# Side-chain substitutions in a nanobody designed against 3-oxoadipate enol-lactonase

Target, 3-oxoadipate enol-lactonase from Bacteroidota (possibly one domain of the protein): MPTIKIADNECFYTFQEEGHDDTIVFSNSLGTDQSMWDKVVEYISPHLNVLRYDTRGHGQSSIHSDKVTIAELGQDVIALLDHLKLGKVYFCGLSMGGLIGQWLGIHYPERFKKIIIANTAARIGTENGWNARIDQVKEHGLQSILDGTAQRWFTPEFRETHKAIVDAVLEKFEQTSLQGYIANCAAVRDADFREELPNLRVPTLIISGTLDEVTTPADGEFMAARIPRTRHVQLQANHLSSVELPAEFAKNVLYATKNEGDFYLKIYN

Starting nanobody (VHH): EVQLVESGGGLVQAGGSLRLSCVASGIDIKDDFMAWYRQPPGNERDWVATIYKGFTVYADSVKGRFTVSRDNAKNTLYLQMNSLEPEDTATYYCWDKDYGIWGQGTLVTVSS

Modelled complex:
């Protein structure tokens, strides 16, 4: 089980090196681990080498602090790429992973061919909303927000018709370290890229869920208008669109990795 | 107290114009990330337009017809709606993302 020590933390990763020319990195959402990508990777691995990791304090990756920043989470990705001797790769992150992707594209553009940011925003939620969630889980544990989490992540129809998939994702949520969850809530709370997005020069695909109330299509349109070279696509899904519509999600990811000329410079008003 | 109050809605014929106002009290909306949303009868809220500082973004359905603007001296957000269509019929809401607050809405009815 491959791990790497980054600072004082262990980072758990899986590298499916299948002899392809290019590699894509998948970055999980808050309260999940790399397994959220299982179905998407089935469609991706015939075309790209796949690197997945558990974000600090999630899954089998450790954390030794009650606080972390998106910058530190992004530097974990860079350290992982350096360890594996990977130069320039594709990156795909969802929600919190999308905040990591924005930071990476701004601060390490030379390491990425393109980035895909899904079900995310330049700023997610409010300070008070995140602090309330932190207080709730500190006092009552992750179980106390399980039902609300399920409602935010999946449509009622998907929860009914795909119960086994939903239960597996929610089981991973419940198994998340409380310290890890709280530290990463703080990372999300404190992230704000609204001013910096014009500096994101890496060609960027934005994927929104039309039914996503956490990070809406409007949030996607704002990012698309600020990022110089971008495309914005929408899937008829809730917040975990890669779990609800894995084939359609993967199709858009693959299209982005194969079409170098499709990301035109935007003219800002 | 902190609130957003929309006004300027009403009945208008297709092709007409209306200007909506969102007056803020208890907060300074200068440079805030703000948006207009609308809720057609019996439907979910749809995003219409966003303003962040001087930067504006519009939904495709209203682009070229609607203009969002802000008057700092009056602490007021505006939505200028031109070339109105019956599909624009909705309750229009003002939203400030930085404070997480919504107004109570103002009804716009566009008759054919």
């Amino acid at each position: 089980m491959p791990t790497i020590k980054i600072a004082d933390n262990e980072c758990f990763y899986t590298f499916q090196e299948e002899g392809h020319d290019d590699t894509i990195v998948f970055s999980n959402s808050l309260g999940t681990d790399q397994s959220m990508w299982d179905k998407v990777v089935e469609y991706i691995s015939p075309h790209l080498n796949v690197l997945r990791y558990d974000t600090r304090g999630h899954g089998q990756s450790s954390i030794h602090s009650d606080k972390v920043t998106i910058a530190e989470l992004g530097q974990d990705v860079i350290a992982l790429l350096d360890h594996l001797k990977l130069g320039k790769v594709y990156f795909c992150g969802l929600s919190m992973g999308g905040l990591i992707g924005q930071w990476l594209g701004i601060h390490y553009p030379e390491r990425f061919k393109k980035i895909i940011i899904a079900n995310t925003a330049a700023r997610i939620g409010t300070e008070n909303g995140w602090n309330a969630r932190i207080d709730q889980v500190k006092e009552h544990g992750l179980q106390s927000i399980l039902d609300g989490t399920a409602q935010r992540w999946f449509t009622p129809e998907f929860r009914e018709t795909h119960k086994a998939i939903v239960d597996a994702v929610l089981e991973k949520f419940e198994q998340t370290s409380l310290q890890g969850y709280i530290a990463n809530c703080a990372a999300v709370r404190d992230a704000d890229f609204r001013e910096e997005l014009p500096n994101l020069r890496v060609p960027t695909l934005i994927i929104s869920g039309t039914l996503d109330e956490v990070t809406t299509p409007a949030d996607g349109e704002f990012m698309a208008a600020r990022i110089p070279r971008t495309r914005h696509v929408q899937l008829q899904a809730n917040h975990l669109s890669s779990v609800e519509l894995p084939a359609e999600f993967a199709k858009n990811v693959l299209y982005a990795t194969k079409n170098e000329g499709d990301f035109y410079l935007k003219i800002y008003n | 107290e902190v609130q957003l109050v929309e006004s300027g809605g009403g009945l208008v014929q297709a092709g007409g114009s209306l200007r909506l106002s969102c007056v803020a009290s208890g907060i300074d909306i200068k440079d805030d990330f703000m948006a207009w949303y609308r809720q057609p009868p019996g439907n979910e809220r749809d995003w219409v337009a966003t303003i962040y500082k001087g930067f504006t973004v519009y939904a495709d359905s209203v682009k070229g017809r609607f203009t969002v603007s802000r008057d700092n001296a009056k602490n007021t957000l505006y939505l200028q709606m031109n070339s109105l269509e019956p599909e624009d019929t909705a309750t229009y809401y003002c939203w400030d993302k930085d404070y997480g607050i919504w107004g109570q809405g103002t009804l716009v009815t566009v008759s054919s």

The site combines helical target residues (Ala218, Asp219, Glu221, Phe222, Ala225 and Arg226) with loop residues (Arg123, Thr126, Arg194, Glu195 and Thr216). The binder meets it with Phe33 of CDR1, framework Trp47, Tyr52, Lys53, Phe55 and Val57 of CDR2, and Lys97 and Asp98 of CDR3. Numbering is sequential along each chain and follows no antibody scheme.

All structures and binding effects described here are computed, and none is measured. Each mutant is compared with the parent, meaning the best design up to that point.

## Phe55→Trp

Binder Phe55, in CDR2, rests against the target's helical Ala225 and Arg226. Our model suggests that Phe55→Trp severely hinders recognition of the target. The mutant has no reliable binding pose, so its contacts cannot be assigned. Tryptophan is also aromatic, but its larger indole may not fit where the phenyl ring lies against the helix.

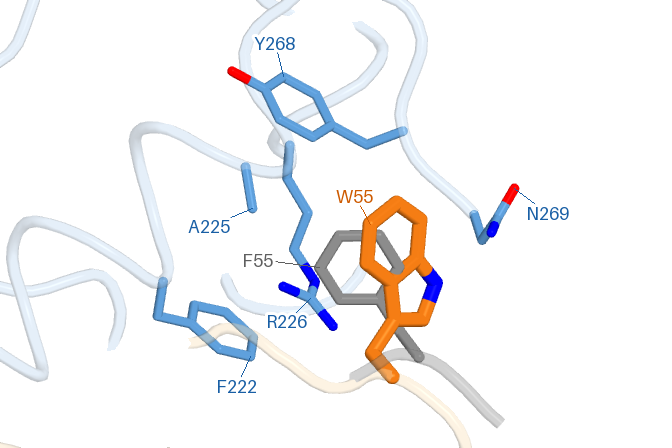
Phe55→Trp near target Phe222, Ala225 and Arg226, with the old side chain in gray, the new one in orange and target residues in blue. Only one of the repeated predictions is pictured each time, with dashes for its possible hydrogen bonds; a bond that most other predictions lack is treated as absent in the text.

## Asp98→Trp

In CDR3, binder Asp98 forms salt bridges with target Arg123 and Arg194. Per the model, Asp98→Trp greatly impairs recognition, and the complex can no longer be placed with confidence. A small carboxylate suits this positively charged spot. Tryptophan removes the charge and adds bulk, and either could account for the loss.

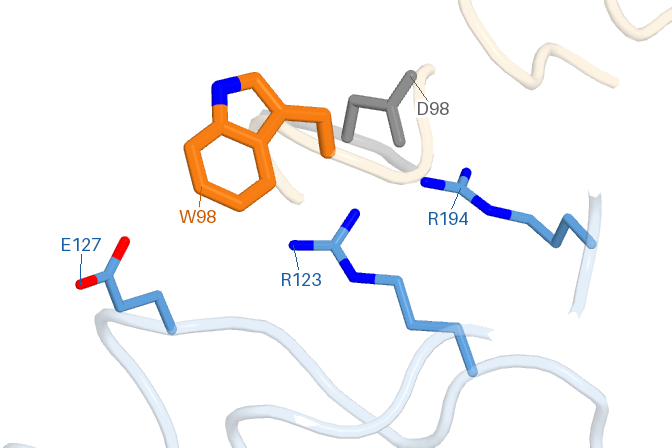
Asp98→Trp, laid onto the parent's pose, with target Arg123, Glu127 and Arg194.

## Lys53→Arg

Binder Lys53, in CDR2, lies along target Glu195 and forms a salt bridge with it. The Lys53→Arg mutant shows a large loss in predicted affinity. No dependable pose emerges, although the positive charge is retained. Charge alone therefore seems insufficient, and the longer side chain with its broad guanidinium group may be unable to meet Glu195 as lysine does.

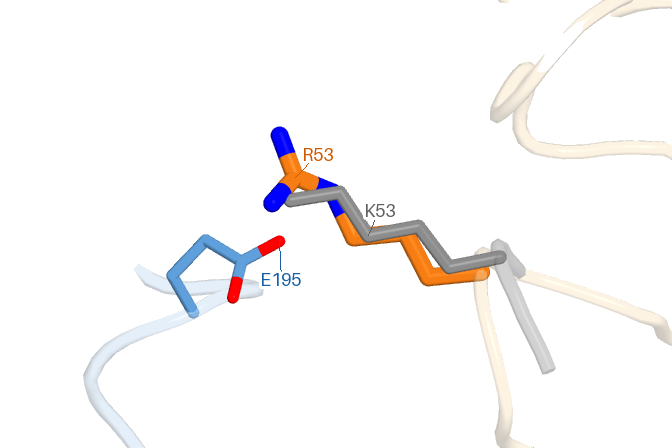
Lys53→Arg, superimposed on the parent's pose, with target Glu195.

## Tyr52→Gly

The ring of binder Tyr52, in CDR2, contacts target Arg194, Glu195 and Phe222, and the residue also hydrogen-bonds to Glu195. With Tyr52→Gly, the modelled interaction is badly undermined, and the binder's placement becomes uncertain. Removing the side chain probably takes away a broad surface that spans the target's loop and helix, and glycine may also loosen CDR2.

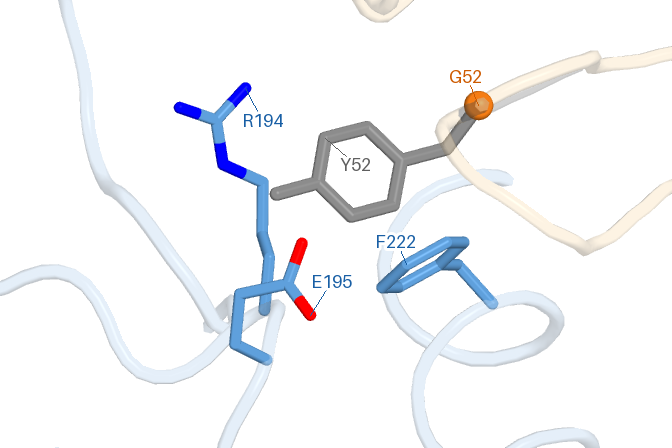
Tyr52→Gly, laid onto the parent's pose, with target Arg194, Glu195 and Phe222.

## Lys53→Asn

This substitution puts a short, neutral amide in place of the binder lysine that pairs with target Glu195. The expected effect of Lys53→Asn on affinity is strongly detrimental, and no convincing pose is found. Asparagine cannot form the salt bridge. Together with the arginine result, this suggests that the position needs both the charge and the shape of lysine.

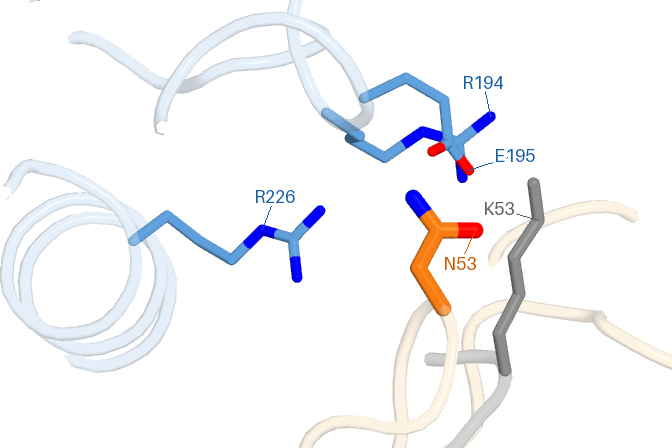
Lys53→Asn, overlaid on the parent's pose, with target Arg194, Glu195 and Arg226.

## Gly100→Ala

Binder Gly100, in CDR3, only grazes target Thr126. Our model suggests that Gly100→Ala enhances recognition of the target, and this mutant becomes the parent. Ala100 makes the same marginal contact, so the interface does not explain the gain. One possibility is that alanine restricts the backbone and steadies the loop bearing Lys97 and Asp98.

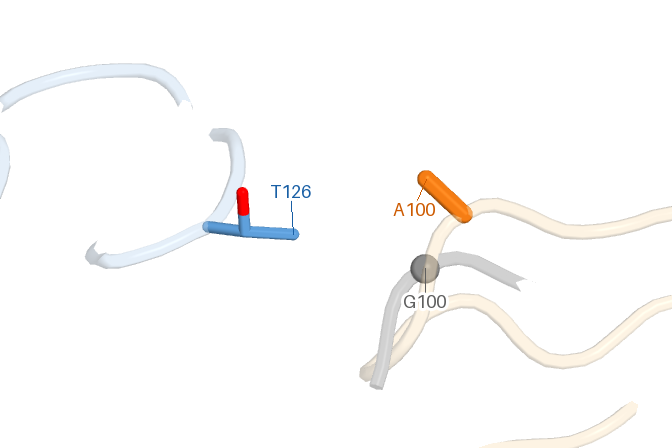
Gly100→Ala beside target Thr126.

## Tyr99→Phe

Binder Tyr99, also in CDR3, has no persistent contact with the target. Per the model, Tyr99→Phe probably improves recognition, and it is carried forward alongside Ala100. Phe99 makes no lasting contact either. The substitution removes only a hydroxyl group, and any benefit is presumably indirect, perhaps through the way the loop sits on the binder.

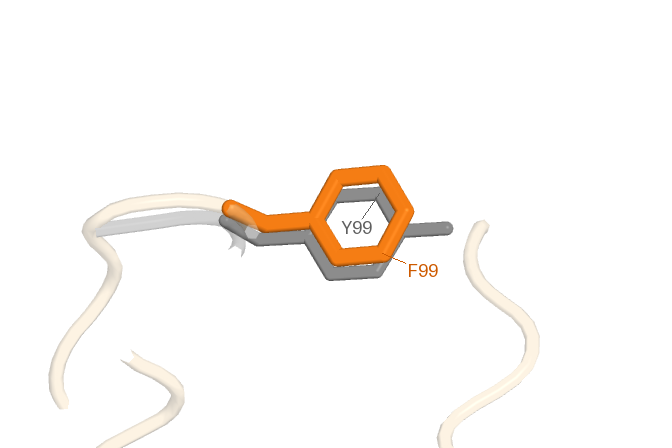
Tyr99→Phe, with no target residue close enough to be drawn.

## Lys97→Asn

Binder Lys97, in CDR3, forms a salt bridge with target Asp219 and a hydrogen bond to the backbone of Arg123. Predicted affinity drops sharply for Lys97→Asn, which yields no trustworthy pose. Asparagine can donate hydrogen bonds, but it is uncharged and probably too short to replace the lysine next to Asp219.

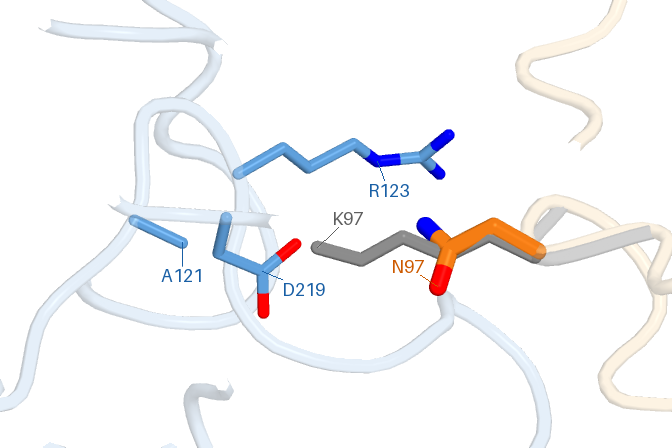
Lys97→Asn, laid onto the parent's pose, with target Ala121, Arg123 and Asp219.

## Tyr52→Met

Here a flexible, nonpolar chain replaces the binder ring that lies across target Arg194, Glu195 and Phe222. Tyr52→Met greatly weakens the modelled interaction, leaving the binding mode unresolved. Methionine offers hydrophobic surface, but it seems a poor stand-in for a flat, rigid ring.

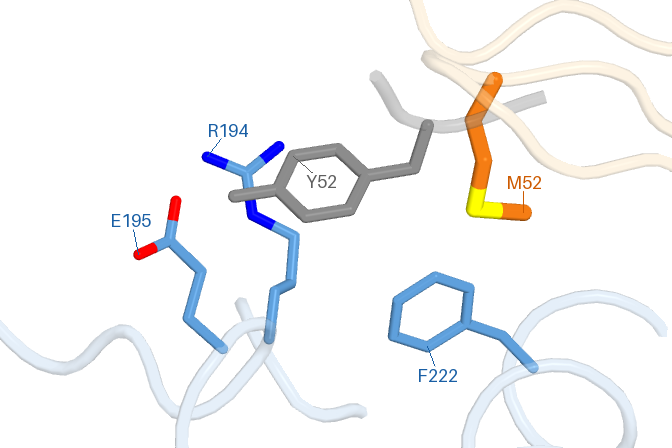
Tyr52→Met with target Arg194, Glu195 and Phe222.

## Tyr52→Arg

Binder Tyr52 hydrogen-bonds to acidic Glu195 on the target while also contacting Arg194 and Phe222. The computed effect of Tyr52→Arg on affinity is highly detrimental, and the pose is again uncertain. Arginine could in principle pair with Glu195, but it gives up the aromatic ring and brings positive charge close to target Arg194 and binder Lys53. Both changes may contribute.

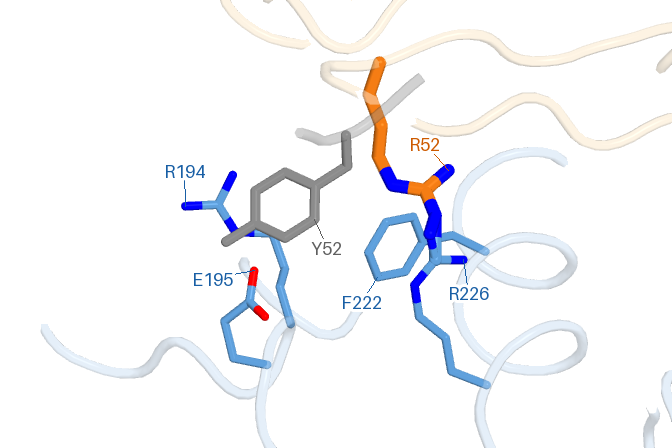
Tyr52→Arg with target Arg194, Glu195, Phe222 and Arg226.

## Phe33→Met

Binder Phe33, in CDR1, sits against target Arg194 and Phe222. Our model suggests that Phe33→Met enhances recognition, and it joins Phe99 and Ala100 in the parent. Met33 keeps the contact with Phe222 but not with Arg194, and binder Lys97 loses its hydrogen bond to the Arg123 backbone. These losses do not explain an improvement. The flexible side chain may simply settle against Phe222 more easily than a rigid ring does.

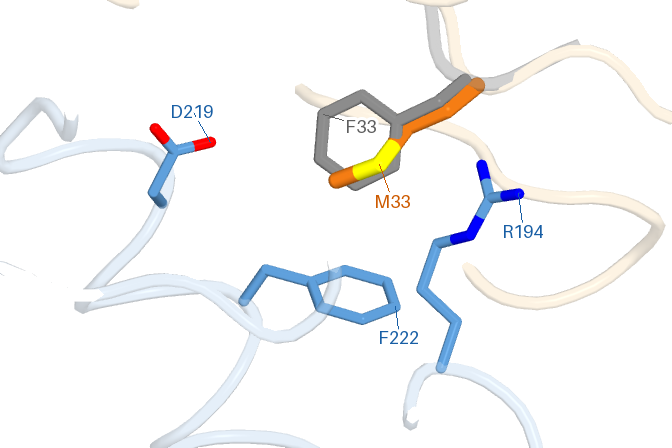
Phe33→Met with target Arg194, Asp219 and Phe222.

## Phe55→Leu

In the current parent, binder Phe55 contacts target Phe222 as well as Ala225 and Arg226. Per the model, Phe55→Leu probably impairs recognition. Leu55 still reaches Phe222 and Arg226 but loses Ala225, and binder Val57 loses its contact with Phe222. The branched side chain apparently covers this face of the helix less completely than the phenyl ring.

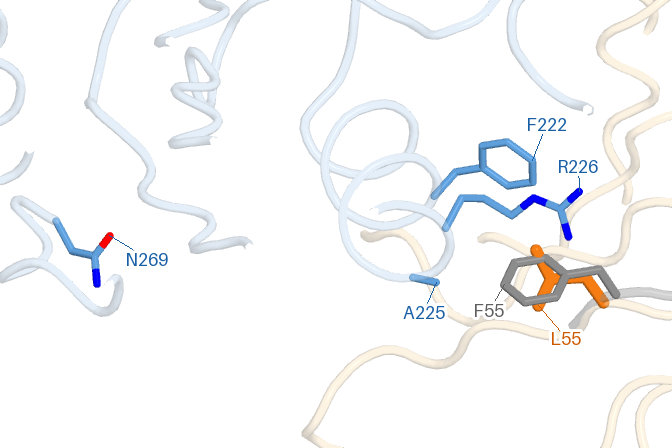
Phe55→Leu with target Phe222, Ala225, Arg226 and Asn269.

## Phe55→Ala

This substitution trims the binder side chain that covers target Phe222, Ala225 and Arg226 to a methyl group. Phe55→Ala gives a large loss in predicted affinity. Ala55 retains only a faint contact with Arg226. The series points to a preferred size and shape: alanine covers too little, leucine covers part of the patch, and tryptophan is probably too large.

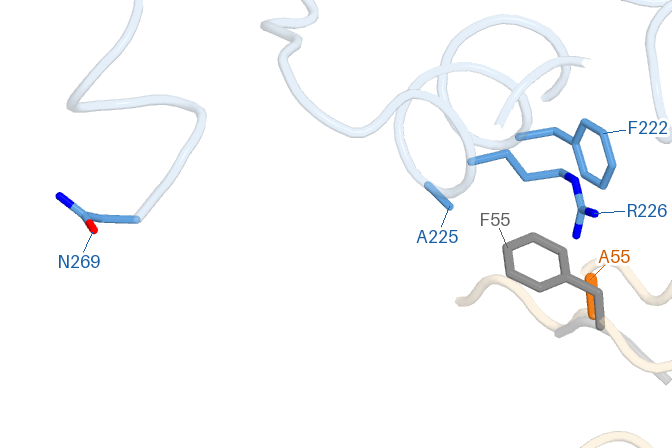
Phe55→Ala with target Phe222, Ala225, Arg226 and Asn269.

## Tyr52→Leu

Leucine here replaces the binder tyrosine that contacts target Arg194 and Phe222 and hydrogen-bonds to Glu195. Owing to Tyr52→Leu, the computed interaction is severely undermined. Leu52 still touches Arg194 and Phe222, but neither the packing nor the hydrogen bond with Glu195 survives. Binder Lys53 also stops packing against Glu195. A compact aliphatic group thus seems to cover only part of the surface that the ring spans.

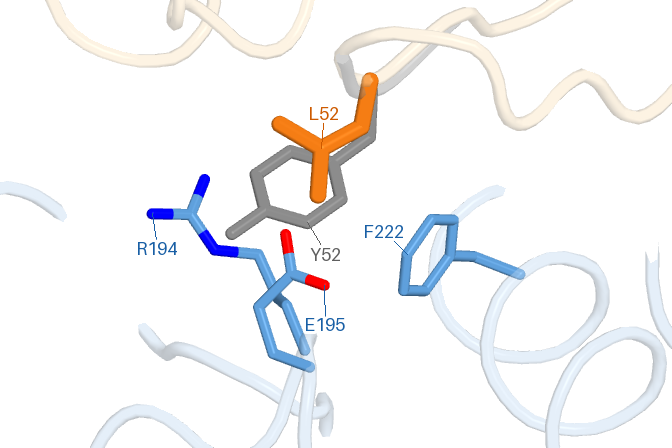
Tyr52→Leu with target Arg194, Glu195 and Phe222.

## Tyr52→Gln

A neutral, polar side chain takes the place of binder Tyr52 opposite target Arg194, Glu195 and Phe222. The expected effect of Tyr52→Gln on affinity is strongly detrimental, with no well-defined pose. Glutamine could donate a hydrogen bond to Glu195, so that ability appears insufficient without the ring.

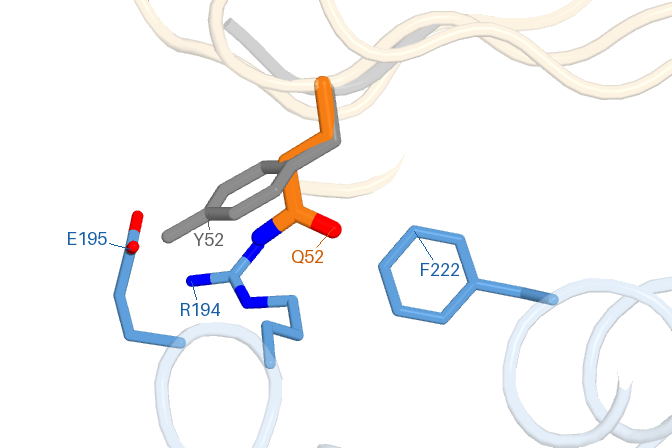
Tyr52→Gln, superimposed on the parent's pose, with target Arg194, Glu195 and Phe222.

## Lys97→Asn, retested

In the parent containing Met33, binder Lys97 keeps its salt bridge to target Asp219 but lacks the backbone hydrogen bond to Arg123. Our model suggests that Lys97→Asn hinders recognition here too, though less severely than before. Asn97 merely brushes target Arg123 and Thr126, and the salt bridge is gone. A loss in both backgrounds points to the pairing with Asp219 as the main contribution of this lysine.

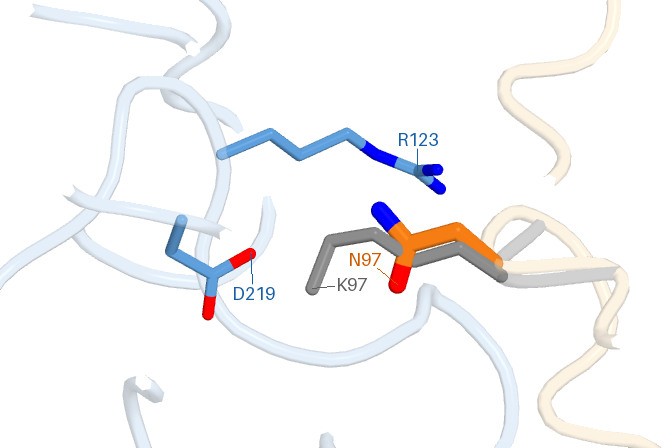
Lys97→Asn with target Arg123 and Asp219.

## Tyr52→Trp

This substitution exchanges the phenol of binder Tyr52, which contacts target Arg194 and Phe222 and hydrogen-bonds to Glu195, for an indole. Per the model, Tyr52→Trp probably leaves recognition about the same, and the parent keeps tyrosine. Trp52 lies against Arg194, Glu195 and Phe222, but the hydrogen bond is absent and binder Lys53 no longer packs against Glu195. Since every nonaromatic replacement tested fares much worse, a broad aromatic face appears to matter more than the hydrogen bond itself.

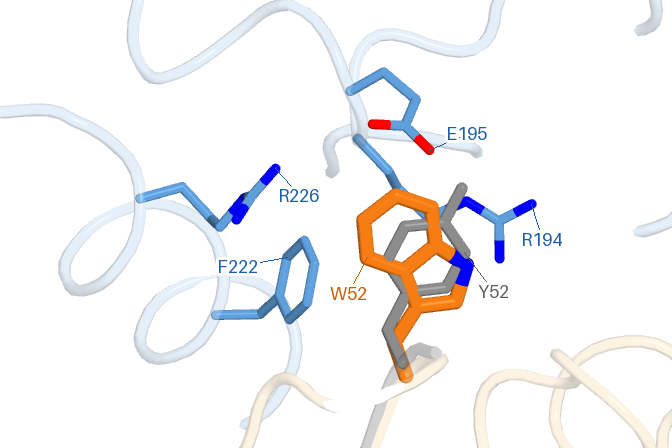
Tyr52→Trp with target Arg194, Glu195, Phe222 and Arg226.

## The resulting design

The best design overall carries Phe33→Met/Tyr99→Phe/Gly100→Ala: EVQLVESGGGLVQAGGSLRLSCVASGIDIKDDMMAWYRQPPGNERDWVATIYKGFTVYADSVKGRFTVSRDNAKNTLYLQMNSLEPEDTATYYCWDKDFAIWGQGTLVTVSS

It is predicted to bind far better than the starting nanobody, and its interface is modelled with confidence. CDR2 is unchanged, as are the salt bridges made by binder Lys53, Lys97 and Asp98. None of the retained substitutions makes a new target contact of its own, so the reasons for the predicted gains remain uncertain.

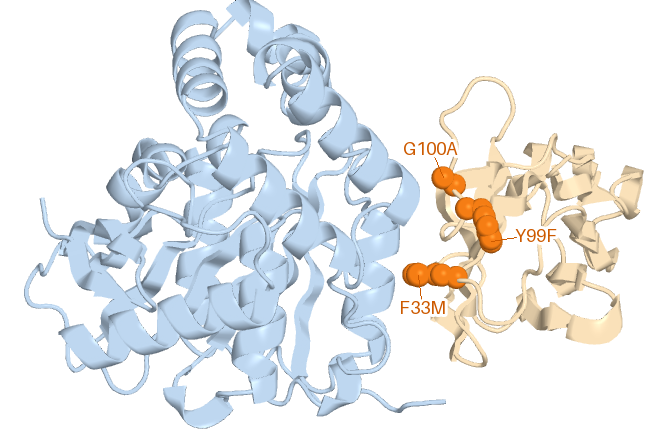
The final complex, with the target in pale blue, the binder in pale orange and the side chains that differ from the start as orange spheres.

## What the target wants from a binder

The predictions favor nonpolar and aromatic side chains gathered around target Phe222. Binder position 52 needs an aromatic ring, tyrosine or tryptophan, that extends across Arg194, Glu195 and Phe222. Position 55 does best with phenylalanine over Phe222, Ala225 and Arg226, and position 33 does better with methionine than with phenylalanine. Binder Trp47 contacts Ala218 and Glu221, and Val57 contacts Glu221, Phe222 and Ala225, although neither position is varied here.

Around this core, the predictions favor matched charges: binder Lys53 for target Glu195, Lys97 for Asp219, and Asp98 for Arg123 and Arg194. At the edge of the interface, they prefer phenylalanine at binder position 99 and alanine at 100.

They disfavor nonaromatic residues at position 52, larger or smaller side chains at 55, and replacements that remove the charge at 53, 97 or 98. At position 53, even the charge-preserving arginine is best avoided.